# A nanobody against thiamine biosynthesis protein ThiS

Target, ThiS: MLQNRVVSGQRGNMPKTIMIRLNGEEYSTGAATLAGLISELGLEQRMIAIERNLEVVPKSQYASTPLITGDRIELVHMIGGG

Starting nanobody (both chains numbered sequentially): QVQLVESGGGLVQSGDSLRLSCTASGRNLVASKMGWYRQAPGKRRELVADISLVGSTNYADSVKGRFTISRDNTKDTVYLQMNSLKPEDTAVYYCNAKLLGETPDYWGKGTQVTVSS

Backbone model:
């Protein structure tokens, strides 16, 4: 049965999502980069380090590091934080 | 040192709502999971609800549909909205946090929730 769809034409774009593994948990994210992921999680101002697929990614590279389906992301506390 | 500070407990009547909050204090510490446990007299401490860093939730069957857990990572705070309270919900409610890495759980001192009929 067809619904009557006389609408403004604004159903919104579905955000594209990918599935990553974050600290051992599957997570569907709309973020395209590590920077976007950290912003989505509300962690921009935290003293954490990120390992992507077993490699540490420097914070200066978060915005240029793309996320790919199947990425293993590990968030850890930075050593020496107090 | 991480300290978990609960608030929002009290005495209410059956059918009322309460909102618990718990804030983690401590520099440079992020919880991978935060949650609420409760213990009534003569019973074991039981999980009420928890929420992961990415927002995945888990609820005890006895509270599904009535309680909602949420968290705000920018404030290091977890909330428990408790609706349609019943006398059976009477307990001390404890905040729990598991930090990033392999650290022991941290526990709050607990807040009393008493639901009269």
């Amino acid at each position: 049965m067809l619904q009557n769809r006389v609408v403004s034409g604004q159903r919104g774009n579905m955000p594209k999502t990918i599935m990553i593994r974050l600290n051992g948990e599957e997570y569907s994210t709309g973020a395209a980069t590590l920077a976007g992921l950290i912003s989505e999680l509300g962690l921009e101002q935290r003293m954490i380090a990120i390992e992507r697929n077993l490699e540490v990614v420097p914070k200066s590279q978060y915005a240029s590091t793309p996320l790919i389906t199947g990425d293993r992301i590990e968030l850890v506390h930075m050593i020496g934080g107090g | 040192q991480v300290q978990l500070v609960e608030s929002g407990g009290g005495l209410v009547q059956s059918g009322d709502s309460l909102r618990l909050s718990c804030t983690a204090s401590g520099r440079n510490l992020v919880a991978s999971k935060m949650g609420w446990y409760r213990q009534a007299p003569g019973k074991r401490r039981e999980l009420v609800a928890d929420i992961s860093l990415v927002g995945s939730t888990n609820y005890a069957d006895s509270v599904k549909g009535r309680f909602t857990i949420s968290r705000d990572n920018t404030k290091d705070t977890v909330y428990l909205q408790m609706n349609s309270l019943k006398p059976e919900d009477t307990a001390v409610y404890y905040c729990n946090a598991k930090l990033l890495g392999e650290t022991p759980d941290y526990w709050g001192k607990g807040t009393q929730v008493t639901v009269s009929s």

Every structure and outcome here is predicted, and no binding was measured.

## Step 1: S56H + L100I

S56H + L100I is classed as affinity-enhancing in the prediction. In CDR2, His56 keeps serine's hydrogen bond to the target's Glu25, packs against that residue and hydrogen-bonds to the Glu26 backbone. In CDR3, Ile100 covers the target's Leu75, Val76 and His77, as leucine did. The added contacts suggest histidine, but neither swap is tested alone. Both enter the working design.

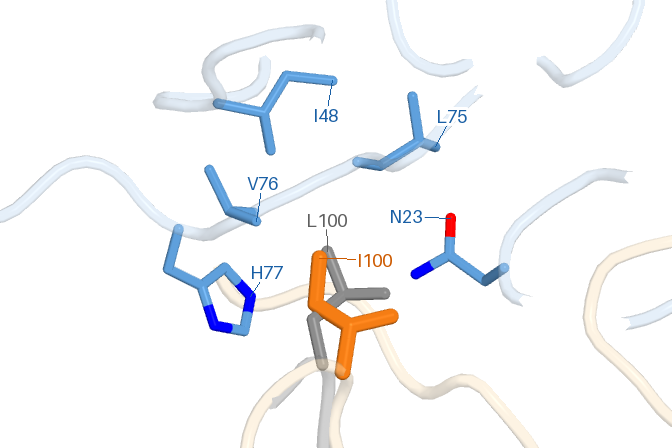
L100I near the target's Leu75, Val76 and His77, with the old side chain gray, the new one orange and target residues blue. These views use one predicted model apiece and draw its polar contacts as dashes; a bond that most other predictions lack is treated as absent in the text.

## Step 2: S52H + V54Y + H56Y

With S52H + V54Y + H56Y, predicted binding worsens sharply. The binder's Ser52 and His56 had hydrogen-bonded to the target's Glu25, while Val54 lay against Leu22, Glu25 and Tyr27. The variant has no reliable placement. So much added bulk may crowd these target strands, though no single swap can be blamed.

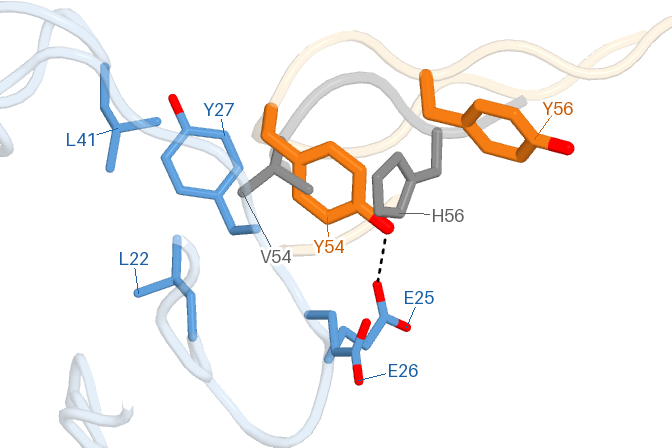
V54Y and H56Y beside the target's Leu22, Glu25, Glu26 and Tyr27.

## Step 3: N28D

In silico, N28D's affinity is on par with the working design's. In CDR1, Asn28 hydrogen-bonds to the target's Arg46 and Gln45 backbone. Aspartate instead forms a salt bridge with Arg46, packs on Met47 and hydrogen-bonds to its backbone. The charge suits arginine, but the gains and losses apparently cancel, and Asn28 stays.

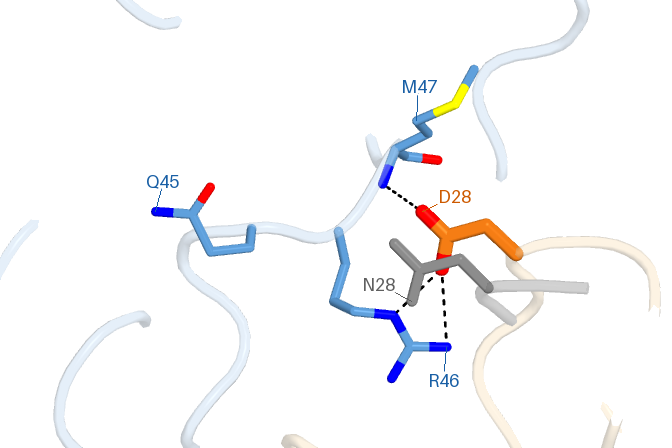
N28D beside the target's Gln45, Arg46 and Met47.

## Step 4: L29I

The L29I change is predicted to be neutral for binding. Isoleucine keeps this CDR1 position's backbone hydrogen bond to the target's Arg46 but gives up leucine's packing on His77. That contact seems to be worth little, and the swap is not adopted.

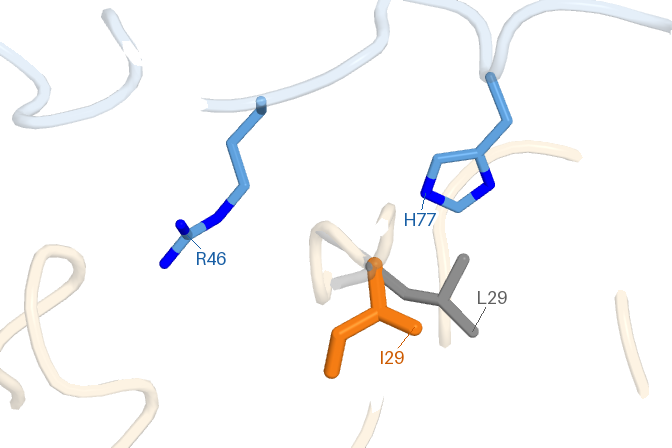
L29I with the target's Arg46 and His77.

## Step 5: L29W + V54L

For L29W + V54L, modelled binding is lower. Trp29 still touches the target's His77 but loses the backbone hydrogen bond to Arg46, while Leu54 meets Leu22, Glu25 and Tyr27 just as valine did. Either larger side chain could fit less comfortably; the contacts do not settle which.

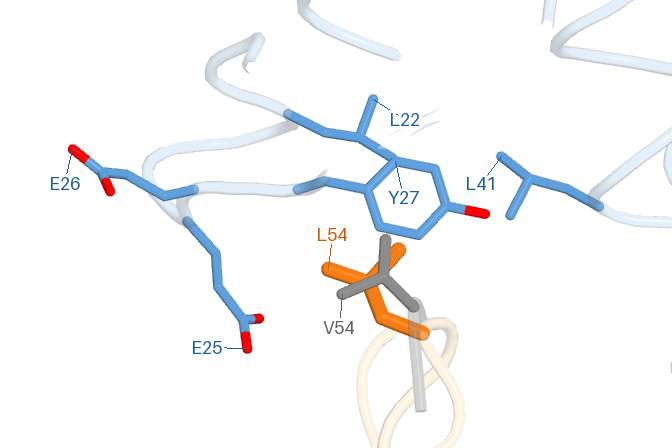
V54L against the target's Leu22, Glu25 and Tyr27.

## Step 6: I51V + L53F

I51V + L53F comes out as strongly affinity-reducing in the model. In CDR2, Ile51 has no consistent target contact, and Leu53 only grazes the target's Leu22, Glu25, Leu41, Leu43 and Leu75. The variant cannot be placed with confidence. A rigid ring may fit this mostly hydrophobic patch poorly, or shortening residue 51 may unsettle the loop.

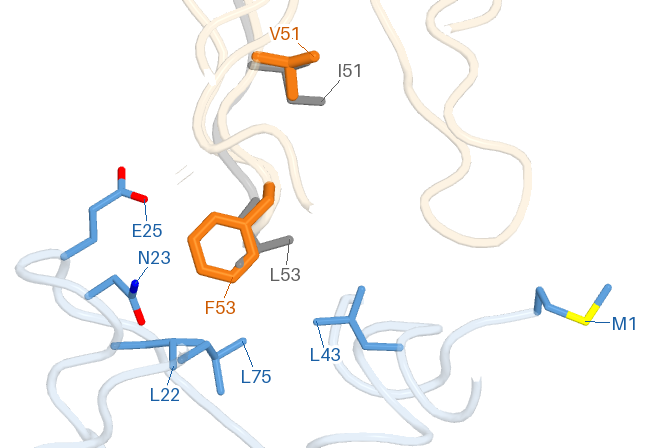
L53F and I51V, with the target's Leu22, Glu25, Leu43 and Leu75.

## Step 7: L29I + V54W

With L29I + V54W, expected binding falls steeply. The binder's Leu29 had contacted the target's Arg46 and His77, and Val54 its Leu22, Glu25 and Tyr27; now no dependable pose emerges. Since L29I alone was neutral, tryptophan is the likely cause, probably too large for valine's place.

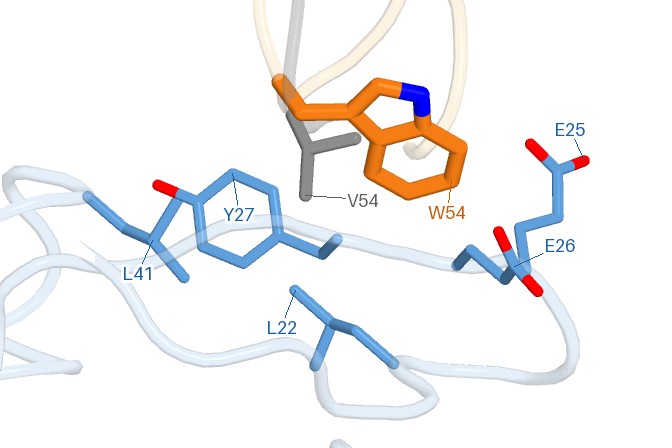
V54W near the target's Leu22, Glu25 and Tyr27.

## Step 8: I100G

The computed affinity of I100G drops far below the working design's. Glycine removes the side chain that covered the target's Leu75, Val76 and His77, and the binder's position becomes uncertain. This lone swap suggests that hydrophobic packing here anchors CDR3, though glycine's flexibility may also contribute.

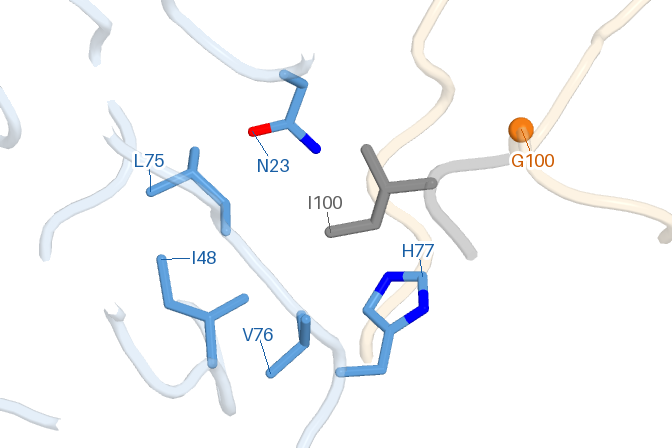
I100G laid onto the earlier design's pose, by the target's Leu75, Val76 and His77.

## Step 9: S52P + L53R

The S52P + L53R change is predicted to hurt binding badly, leaving no convincing pose. Proline lacks the hydroxyl that Ser52 offers the target's Glu25, and arginine brings a charge to where Leu53 brushed several target leucines. Either could account for the loss.

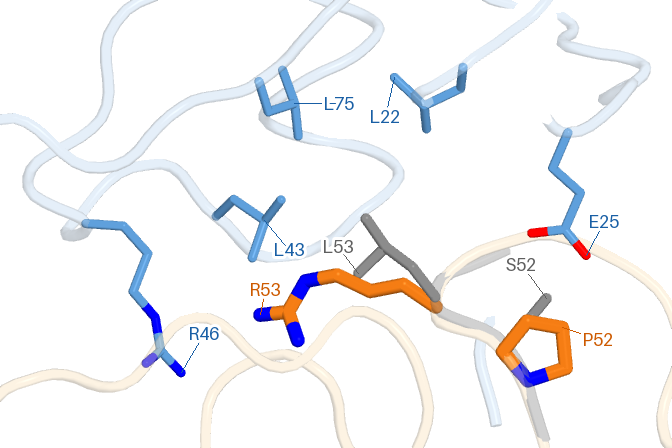
L53R and S52P laid onto the earlier design's pose, near the target's Glu25, Leu43 and Leu75.

## Step 10: S52M + V54P + L99P

For S52M + V54P + L99P, predicted binding is far lower, and the complex is poorly defined. Methionine cannot replace Ser52's hydrogen bond to the target's Glu25. Prolines replace the well-packed Val54 and CDR3's Leu99, which only skimmed the target's His77, and may distort both loops. These effects cannot be separated.

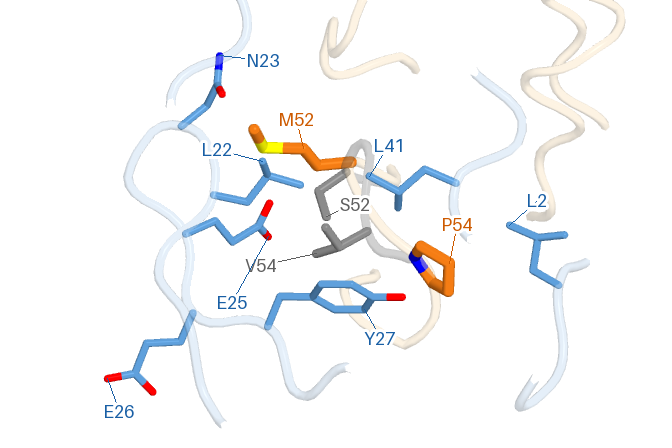
V54P and S52M laid onto the earlier design's pose, near the target's Leu22, Glu25 and Tyr27.

## Step 11: V54T + I100T

The model classes V54T + I100T as heavily affinity-reducing, with no trustworthy pose. Threonine is branched like the residues it replaces, but brings a hydroxyl to the target's Leu22 and Tyr27 at one site and Leu75 and Val76 at the other. At least one of these patches seems to need a nonpolar partner.

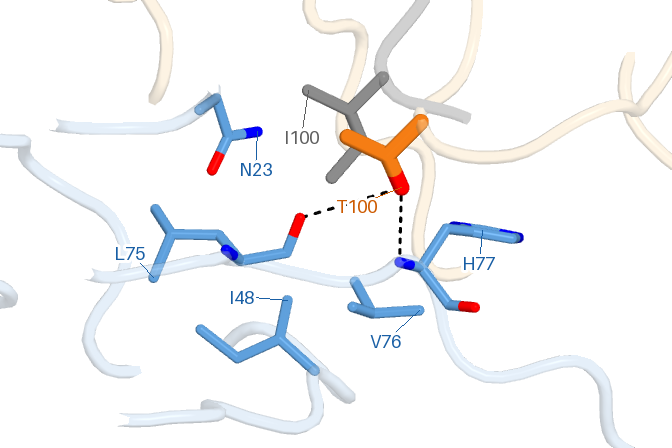
I100T beside the target's Leu75, Val76 and His77.

## Step 12: L29K

With L29K, predicted binding improves. Lysine keeps leucine's packing on the target's His77 and extends to the C-terminal Gly82, though the backbone hydrogen bond to Arg46 goes. Its long, flexible reach may be what helps, and that hydrogen bond appears dispensable. Lys29 joins the working design.

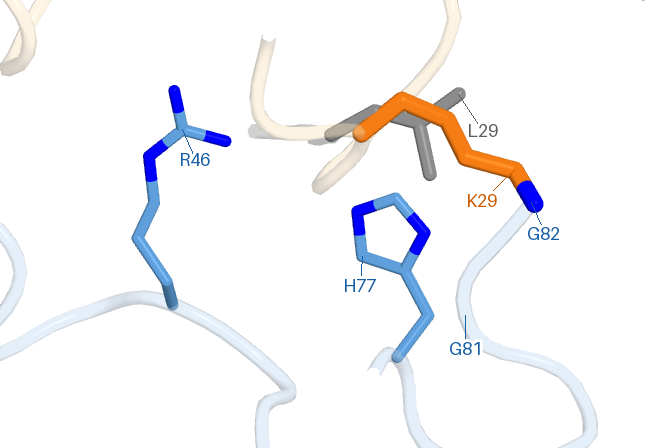
L29K with the target's Arg46, His77, Gly81 and Gly82.

## Step 13: K29D + V30Y + S52N

In silico, the affinity of K29D + V30Y + S52N declines drastically, and its pose is unresolved. The binder's Val30 had nestled against the target's Leu43, Arg46 and His77, with a backbone hydrogen bond to His77. Tyrosine may not fit there, but shortening Lys29 or disturbing Ser52's bond to the target's Glu25 could matter too.

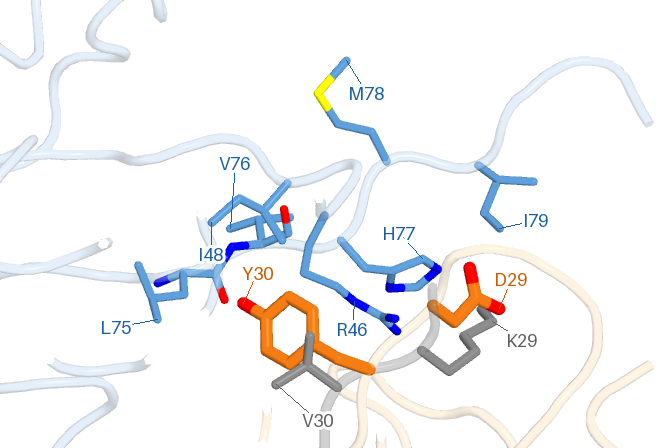
V30Y and K29D near the target's Arg46, Val76 and His77.

## Step 14: N28D + K29L + S32L

The N28D + K29L + S32L change is computed to help binding. Asp28 makes the salt bridge to the target's Arg46 and the hydrogen bond to the Met47 backbone. Leu29 regains its backbone bond to Arg46, giving up lysine's contacts with His77 and Gly82. In CDR1, Leu32 packs on the target's Asn23 where serine had no lasting contact, while Val54 slips away from the target's Leu22.

This variant differs from the neutral one in step 3 only by S32L, so the added packing is the likeliest source of the gain. All three swaps are carried forward.

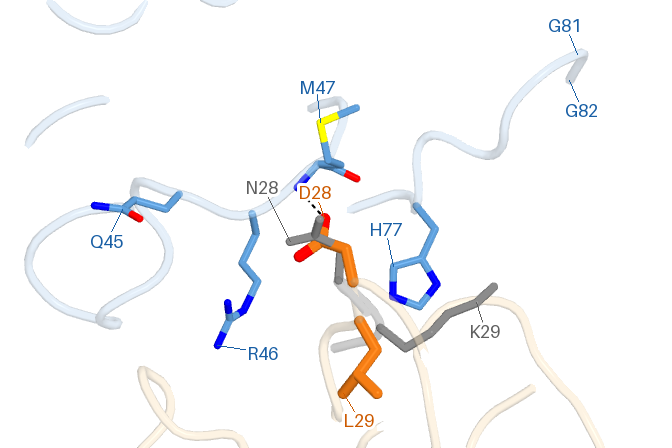
N28D and K29L with the target's Arg46, Met47, His77 and Gly82.

## Step 15: L53Y

For L53Y, expected binding is much lower. The binder's Leu53 now rests on the target's Leu43, and tyrosine leaves no credible pose. Together with the phenylalanine and arginine variants, this lone swap suggests that the site suits a modest aliphatic side chain.

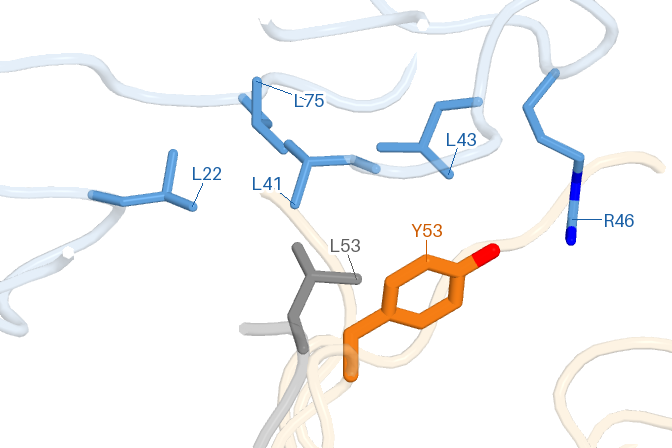
L53Y among the target's Leu22, Leu41, Leu43 and Leu75.

## Step 16: D28F + G55A + E102A

D28F + G55A + E102A is predicted to be strongly affinity-reducing. Phe28 still packs on the target's Met47 but loses the hydrogen bond to its backbone and all contact with Arg46. Residue 55 in CDR2 makes no consistent contact either way, and Ala102 in CDR3 loses glutamate's faint touch on the target's His77. Ile100's backbone hydrogen bond to His77 also disappears. Losing the polar contacts at 28 is a plausible cause, but is not isolated.

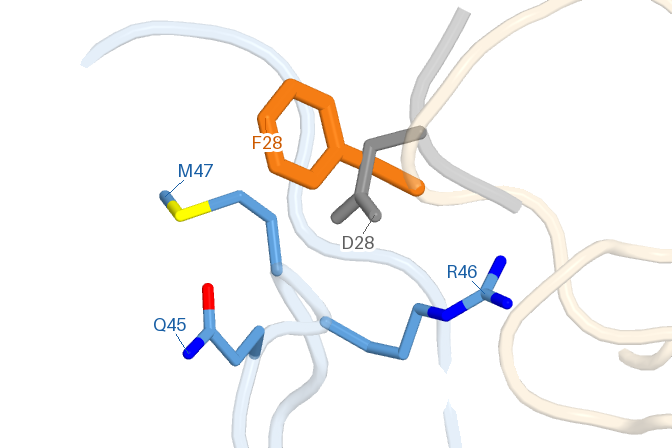
D28F beside the target's Gln45, Arg46 and Met47.

## What ThiS wants from a binder

The best design is that of step 14, carrying N28D + S32L + S56H + L100I. Its predicted binding is far better than the start's, with moderate confidence in the interface.

Final sequence: QVQLVESGGGLVQSGDSLRLSCTASGRDLVALKMGWYRQAPGKRRELVADISLVGHTNYADSVKGRFTISRDNTKDTVYLQMNSLKPEDTAVYYCNAKLIGETPDYWGKGTQVTVSS

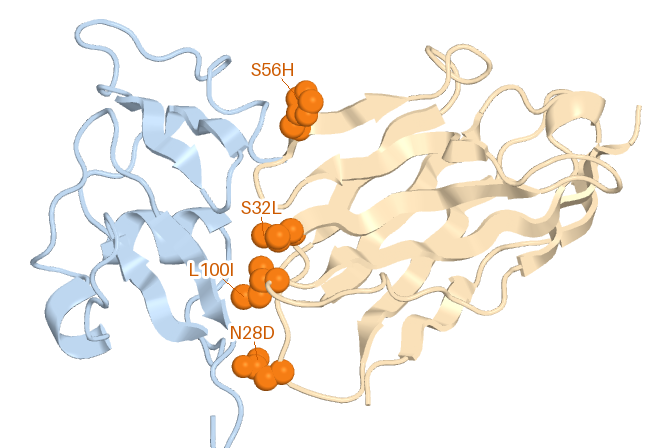
The final complex, target pale blue and binder pale orange, with side chains that differ from the start as orange spheres.

The predictions favor polar partners for the target's charged residues. Its Arg46 pairs with the binder's Asp28 (asparagine did about as well) and framework Asp76, and takes backbone hydrogen bonds from Leu29, Asn73 and Thr74. Its Glu25 is met by a small hydroxyl at 52 and by His56.

Elsewhere they favor aliphatic side chains of modest size: Val30 and Leu53 on the target's Leu43, Leu32 on Asn23, Val54 on Glu25 and Tyr27, and Ile100 over Leu75, Val76 and His77. Position 29 is more forgiving, accepting leucine, isoleucine or lysine.

They argue most clearly against aromatic rings at 53 and 54 and against stripping the side chain from 100. Loop prolines, threonines at 54 and 100, rings at 28 and 30 and replacements for Ser52 also fare poorly, though only ever in combination with other swaps.